# Mutating a nanobody against a bacterial ferritin-like domain-containing protein

The target is a bacterial ferritin-like domain-containing protein: MPENKIEEVDILNFALNLEYLEAEFYTYATTGKSITTFGVGARGGANGDNPANGGTTKGGAKVSFSKEESILHDIAAQIAADERAHVVLLRGALGSSAVAMPNIDLSALGFGFANQSDFLRAARILEDIGVTAYSGAAGMLRTPGIITAAAGLLGAEAEHAAAIRTHIARLKIETTAMDGVDLAPPPSGDARQVLSIKLSDGLIASRTAGEVLYLAFGGKAGAKQGGFFPTGLNGTIVSSTQAAAAEKVAA

The starting nanobody, numbered sequentially along its chain: QVQLQESGGGSVQAGGSLKLSCAASGRAFSLKIMGWFRQAPGQDREFVATITSDGGTNYADSVKGRFTISRDNAKNTGYLQMNSLKPEDTAVYYCAANLKYFGGFKDNFDYWGQGTQVTVSS

Predicted starting complex, target first:
Amino acid sequence: MPENKIEEVDILNFALNLEYLEAEFYTYATTGKSITTFGVGARGGANGDNPANGGTTKGGAKVSFSKEESILHDIAAQIAADERAHVVLLRGALGSSAVAMPNIDLSALGFGFANQSDFLRAARILEDIGVTAYSGAAGMLRTPGIITAAAGLLGAEAEHAAAIRTHIARLKIETTAMDGVDLAPPPSGDARQVLSIKLSDGLIASRTAGEVLYLAFGGKAGAKQGGFFPTGLNGTIVSSTQAAAAEKVAA
Amino acid sequence: QVQLQESGGGSVQAGGSLKLSCAASGRAFSLKIMGWFRQAPGQDREFVATITSDGGTNYADSVKGRFTISRDNAKNTGYLQMNSLKPEDTAVYYCAANLKYFGGFKDNFDYWGQGTQVTVSS
């Protein structure tokens, strides 16, 4: 229904679906285990967490990090803990309105866990999706406490993206653009594009929720499932739109 | 455009081996991901294996330990070594490929071959 009003709770639940995905990705990559093993709740609308009431995650595995990249391993572990904390934060803020973790397929890209390069490529995709999702949602928030929390989440996601992209650039790992607004890091992008910050204005790019779901569902417009979310998201914001297109350039 | 051509299919007794090849032509020097899928009669197409340009592999549980995917980037050719074959491995095997690390989710590859029949007799 195009006339339905979007509430702050709907935006926070949309973000929660993405945080479940990121938390599961990094937790599997660093430990080989689900976030529920670390006491993170996955069931929705309830005080006690019960993994049987939430979705399941498939396709994750522990990544083997080289000894030469011990800093990358430490960063990945810190991000995993941060993403678990983001899930806890959003569930706490949403209380009884928190959605359950959806079914997640961490192998959706066809890579991500076999080696460091695949991990970095998958991590960059997820971080740039997450950063642009929070940036795109910011203008729809109105409650001061929620705005402050969302700003912190956006900042954390931007730090994660920067760390991952720095390793991609340093290790000369090839990537490809996701859509018309994606800013590929070097060596595939401009040599100055290490960070996910537009060279034109020094700001993070934005995606609408529909543009985010286009990517998350495997490059499918008008879909309610696919890719990382084989049975779709939980909550109100659940449909993809078209791929994000580059901004029109004013003459 | 990328064109993919499978070869190496055929009939084999259970416990036997086959090696499939997938020759890529056109703009194939830019292939980021190659994969193998299979489809048995009356069933949906099923993921078998993928390999990235860096050699990272991912396998379906049903083939782990028996099948090995590989690629020769210089020849733009992918391979699937299938050992310890079982009658349930009988299917048409399809090669698939992407020019991107994104936009080619394992359930949505950009380029497909015509398929090669593999038949495993009990």
């Amino acid at each position: 229904m195009p006339e339905n009003k979007i509430e702050e709770v709907d935006i926070l639940n949309f973000a929660l679906n993405l945080e479940y995905l990121e938390a599961e990705f990094y937790t599997y990559a660093t430990t080989g285990k689900s976030i529920t093993t670390f006491g993170v709740g996955a069931r929705g609308g309830a005080n006690g967490d019960n993994p049987a009431n939430g979705g399941t995650t498939k396709g994750g595995a522990k990544v083997s990090f080289s000894k030469e990249e011990s800093i990358l391993h430490d960063i990945a572990a810190q991000i995993a803990a941060d993403e678990r904390a983001h899930v806890v934060l959003l569930r706490g803020a949403l209380g009884s309105s928190a959605v359950a973790m959806p079914n997640i397929d961490l192998s959706a890209l066809g890579f991500g866990f076999a080696n460091q390069s695949d991990f970095l490529r998958a991590a960059r995709i997820l971080e740039d999706i997450g950063v642009t999702a929070y940036s795109g949602a910011a203008g729809m928030l109105r409650t001061p406490g929620i705005i402050t929390a969302a700003a912190g989440l956006l900042g954390a996601e931007a730090e994660h993206a920067a760390a991952i992209r720095t390793h991609i650039a340093r290790l000369k790992i090839e990537t490809t653009a996701m859509d018309g607004v994606d800013l590929a890091p070097p060596p595939s992008g401009d040599a100055r594009q290490v960070l996910s910050i537009k060279l034109s204005d020094g700001l993070i790019a934005s995606r609408t929720a529909g543009e985010v779901l286009y990517l998350a569902f495997g490059g499918k417009a008008g879909a309610k499932q696919g890719g990382f979310f084989p049975t779709g998201l939980n909550g109100t914001i659940v449909s993809s739109t078209q791929a994000a297109a580059a901004e029109k350039v004013a003459a | 455009q990328v064109q993919l051509q499978e070869s190496g299919g055929g009939s084999v007794q259970a416990g036997g081996s086959l090696k499939l090849s997938c020759a890529a032509s056109g703009r194939a020097f830019s292939l980021k991901i190659m994969g193998w899928f299979r489809q048995a009669p009356g069933q949906d197409r099923e993921f078998v294996a993928t390999i990235t340009s860096d050699g990272g592999t991912n396998y379906a549980d049903s083939v782990k330990g028996r099948f090995t995917i590989s690629r020769d980037n210089a020849k733009n050719t992918g391979y699937l070594q299938m050992n310890s074959l079982k009658p349930e491995d009988t299917a048409v095997y399809y090669c698939a490929a992407n020019l991107k690390y994104f936009g080619g989710f394992k359930d949505n590859f950009d380029y497909w071959g015509q398929g090669t029949q593999v038949t495993v007799s009990s």

All structures and outcomes here are computed, so "better" and "worse" reflect predictions rather than measured affinities.

## CDR1 and CDR2 around target F111 and R121

The first variant is I33L/T57Y. Binder I33 rests against target F111, while binder T57 only grazes target A114. With both mutations, the complex is predicted to form more readily, and they are carried forward. L33 keeps the F111 contact, and Y57 lies against A114 with a backbone hydrogen bond to target D118, although two hydrogen bonds elsewhere disappear. The aromatic ring may cover more surface, but neither mutation can take the credit alone.

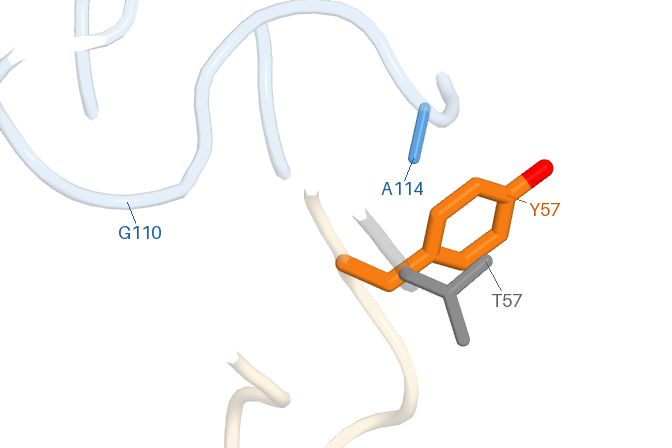
T57Y beside target G110 and A114, with the old side chain gray, the new one orange and target residues blue. Dashes in these pictures mark polar contacts in a single prediction; some don't hold up in repeat predictions, and the text doesn't count them.

Next is D54N. Binder D54 forms a salt bridge with target R121, but also sits near the like charge of target D118. Predicted affinity is far worse than for the best design so far. No reliable pose emerges, so I can only infer that the salt bridge is worth more than the repulsion costs.

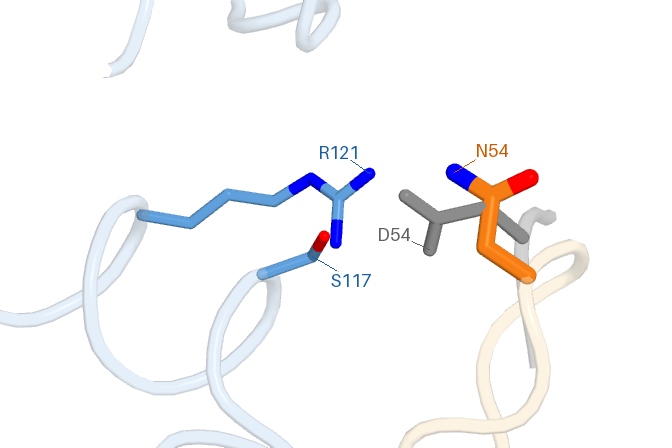
D54N with target S117 and R121.

## Contacts along target D105 to D118

Consider L33V/K106F. Binder L33 touches target F111, while K106 in CDR3 makes a salt bridge to target D105, a hydrogen bond to S107 and a backbone pairing with A108. This pair is predicted to worsen binding greatly. The binder cannot be placed with confidence. Losing the lysine's polar contacts is a plausible cause, but the shorter valine could also contribute.

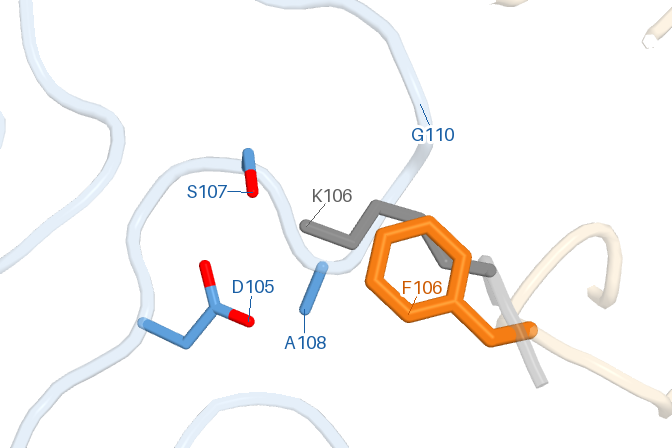
K106F with target D105, S107, A108 and G110.

G56Y replaces a CDR2 glycine that brushes target A114, N115 and D118. Introducing it is expected to lower binding sharply. There is no trustworthy pose to inspect, though a large ring may simply not fit here.

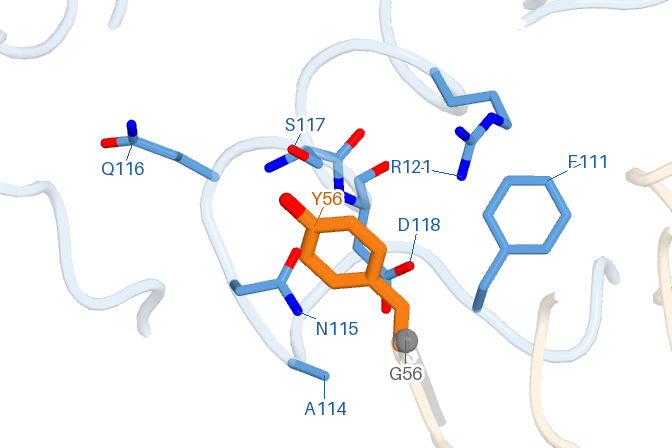
G56Y laid onto the earlier design's pose, near target A114, N115, D118 and R121.

G56N puts a smaller, polar side chain on that same lightly contacting glycine. The predicted call is greatly reduced binding, again without a dependable pose. Since two quite different replacements fare alike, the loop probably needs glycine's small size or its backbone freedom.

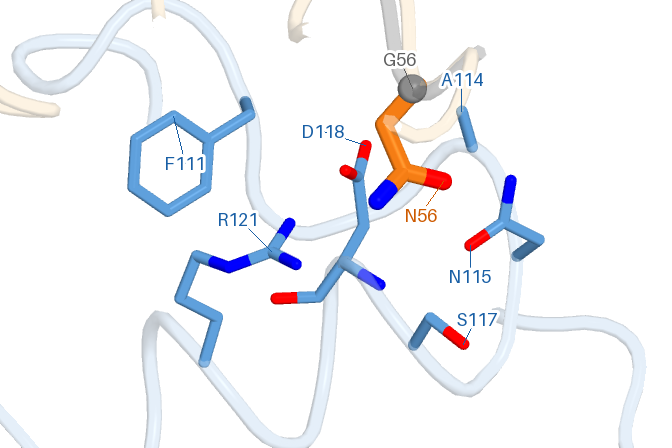
G56N laid onto the earlier design's pose, near target A114, N115, D118 and R121.

N58A trims a CDR2 residue that leans on target G110. Engineered into the best design so far, it tightens predicted binding and is kept. A58 still touches G110, so the contacts don't explain the gain. Perhaps a methyl group is cheaper to bury there than an amide.

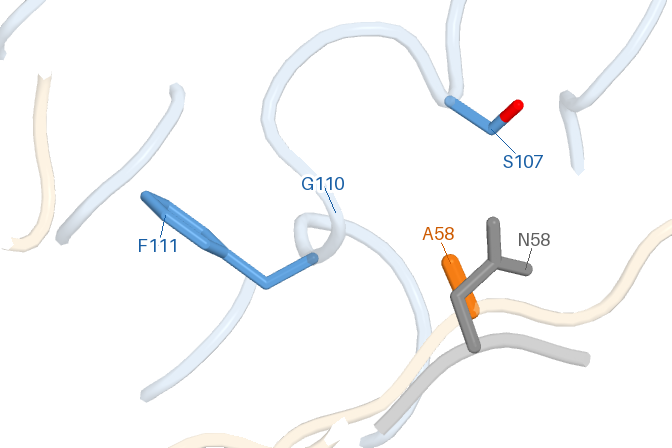
N58A with target S107, G110 and F111.

## CDR3 and the patch around target A108, L109 and L215

F105W enlarges a binder ring that contacts target A108, L109, F217, G218, G227 and F228. With this mutation, the modelled complex forms about as readily, so F105 stays. The tryptophan picks up target L215 but gives up F217 and F228, apparently an even trade.

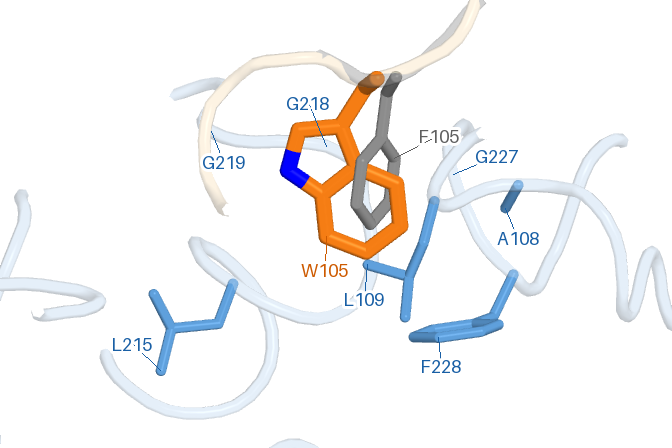
F105W among target A108, L109, L215, G218, G227 and F228.

F105L puts a smaller aliphatic side chain in place of that widely contacting ring. Predicted affinity is roughly maintained, and the best design so far is unchanged. Leucine retains only target A108, while binder K32 and Y101 gain contacts with target E174. Either those compensate, or the ring's many contacts matter less than they appear to.

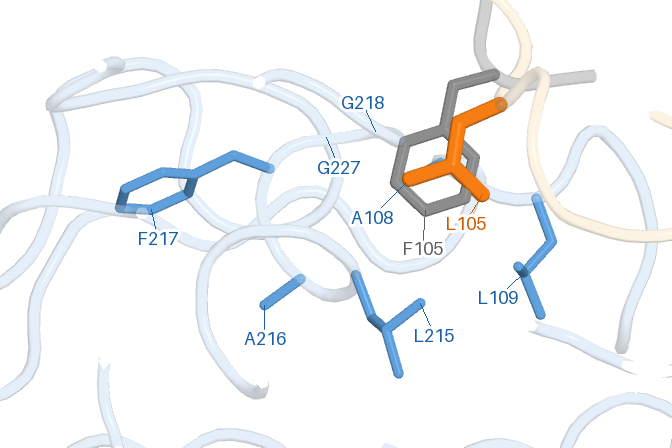
F105L among target A108, L109, L215, F217, G218 and G227.

Now take F102T. Binder F102 nestles among target L109, I125, M178 and L215, with a backbone hydrogen bond to T176. The mutation worsens computed binding and is dropped. Threonine still touches M178 and hydrogen bonds to the backbone of target A177, but loses the other contacts. A small polar residue likely cannot fill this hydrophobic site.

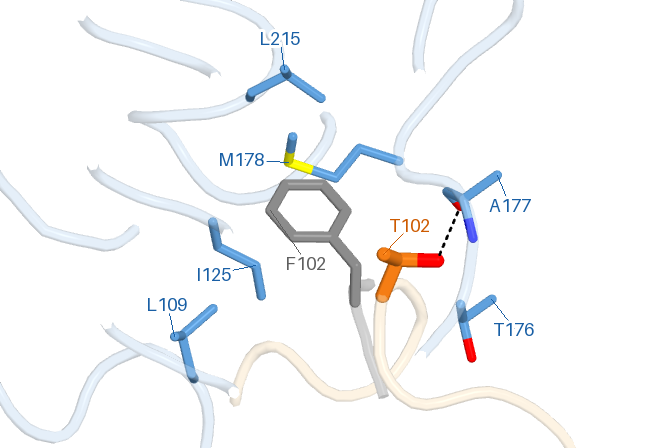
F102T with target L109, I125, T176, A177, M178 and L215.

G104K adds a long, charged side chain where the binder only skims target A108 and L109. Introducing it is predicted to raise binding, and it joins the best design so far. K104 forms a salt bridge with target D105, hydrogen bonds to S107 and pairs its backbone with A108, much as binder K106 did earlier. Binder F102 and F105 shed some hydrophobic contacts, which suggests that CDR3 resettles around a better-placed polar anchor.

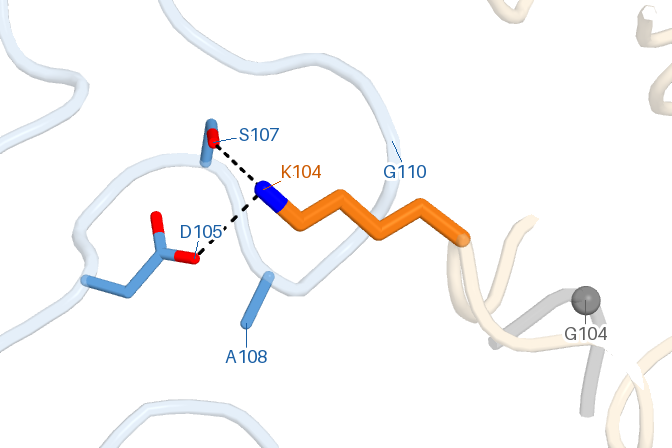
G104K with target D105, S107, A108 and G110, the old binder laid onto the new pose.

## CDR2 and CDR3 facing target A114, E174 and D105

Y57L/F105N changes two binder aromatics: Y57 on target A114, and F105, now on target A108 and G227. The prediction is a large reduction in binding, with no convincing pose. Position 105 tolerated other hydrophobic residues before G104K, so asparagine may be too polar, but its effect cannot be separated from losing the tyrosine.

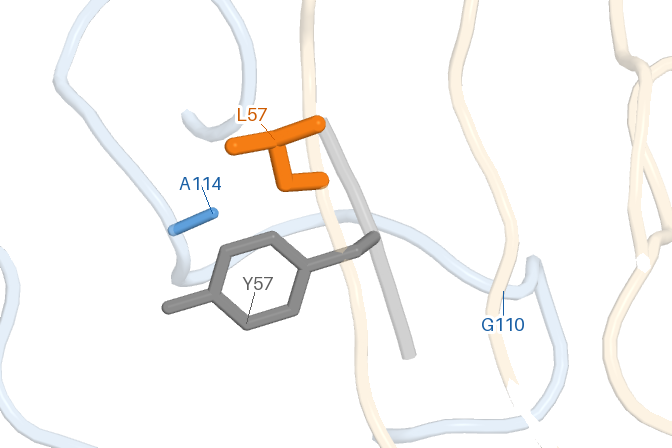
Y57L with target G110 and A114.

Y101P removes a binder tyrosine that spans target F111, R121, E174, T175 and T176, with a hydrogen bond to E174 and a backbone one to T176. Built into the best design so far, it loosens predicted binding drastically. Proline keeps only a faint contact with F111, the pose shifts, and binder K32 and F102 lose contacts too. Proline has neither the aromatic ring nor a backbone NH, and both losses may matter.

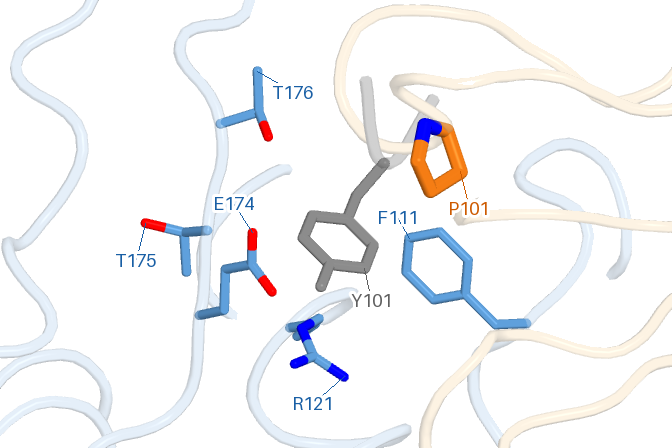
Y101P with target F111, R121, E174, T175 and T176.

K104Y swaps out the binder lysine that holds target D105, S107 and A108. With this change, the complex is expected to form far less readily. Tyrosine settles against target L109 instead, and binder K32 and Y101 lose contacts around target E174 and T176. Hydrophobic packing seems a poor substitute for the lysine's polar network.

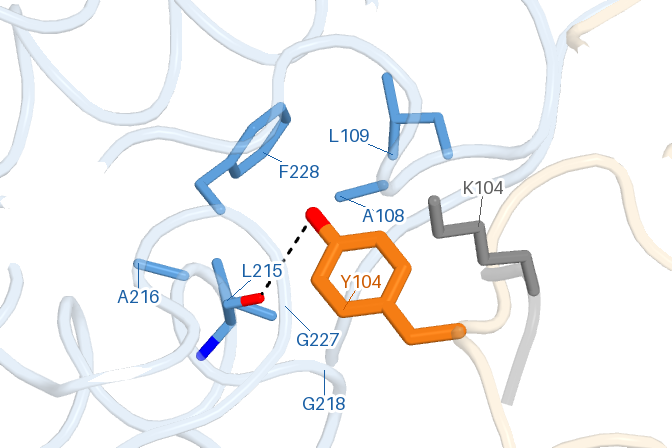
K104Y with target A108, L109, L215, G218, G227 and F228.

Y57T/K104G restores two starting residues, removing the binder's ring on target A114 and its lysine at target D105, S107 and A108. Predicted affinity is much worse. T57 and G104 hardly reach the target, and binder D54 again sits near the like charge of target D118. This agrees with the earlier gain from G104K alone, though it doesn't isolate the share of Y57.

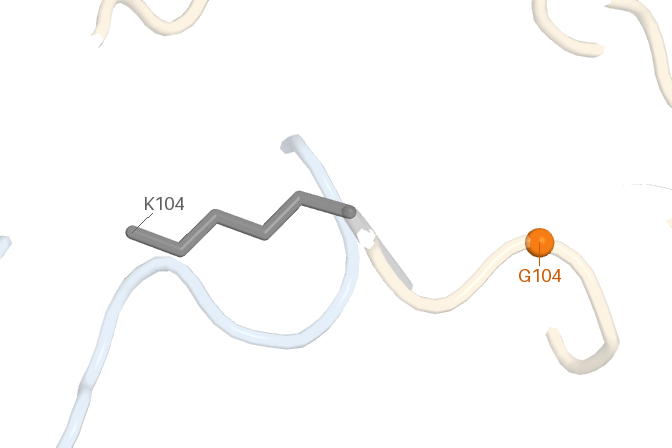
K104G, the old binder laid onto the new pose, with no target residue close enough to draw.

## The whole interface

The best design overall carries I33L/T57Y/N58A/G104K. It is predicted to bind far better than the start, with a confidently modelled interface.

Its sequence is: QVQLQESGGGSVQAGGSLKLSCAASGRAFSLKLMGWFRQAPGQDREFVATITSDGGYAYADSVKGRFTISRDNAKNTGYLQMNSLKPEDTAVYYCAANLKYFGKFKDNFDYWGQGTQVTVSS

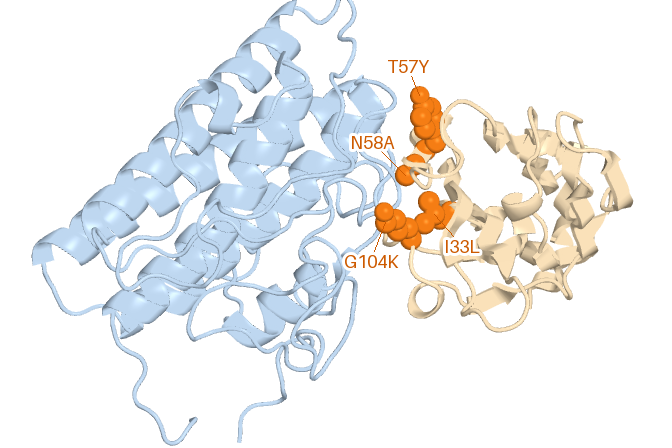
The final complex, with the target pale blue, the binder pale orange and side chains that differ from the start as orange spheres.

Against this target, the predictions favor a CDR3 with tyrosine at 101 reaching from target F111 to E174 and T176, a large hydrophobic residue at 102 against target L109 and L215, and lysine at 104 for target D105 and S107. Binder position 105 looks more forgiving, with phenylalanine, tryptophan and leucine about equal where compared.

In CDR2, they favor a negative charge at 54 facing target R121, glycine at 56 and a small alanine at 58 against target G110. Binder Y57 and L33 have support only from paired mutations. The changes they argue against are neutralizing 54, adding a side chain at 56, proline at 101, a small polar residue at 102, and trading the charge at 104 for an aromatic ring.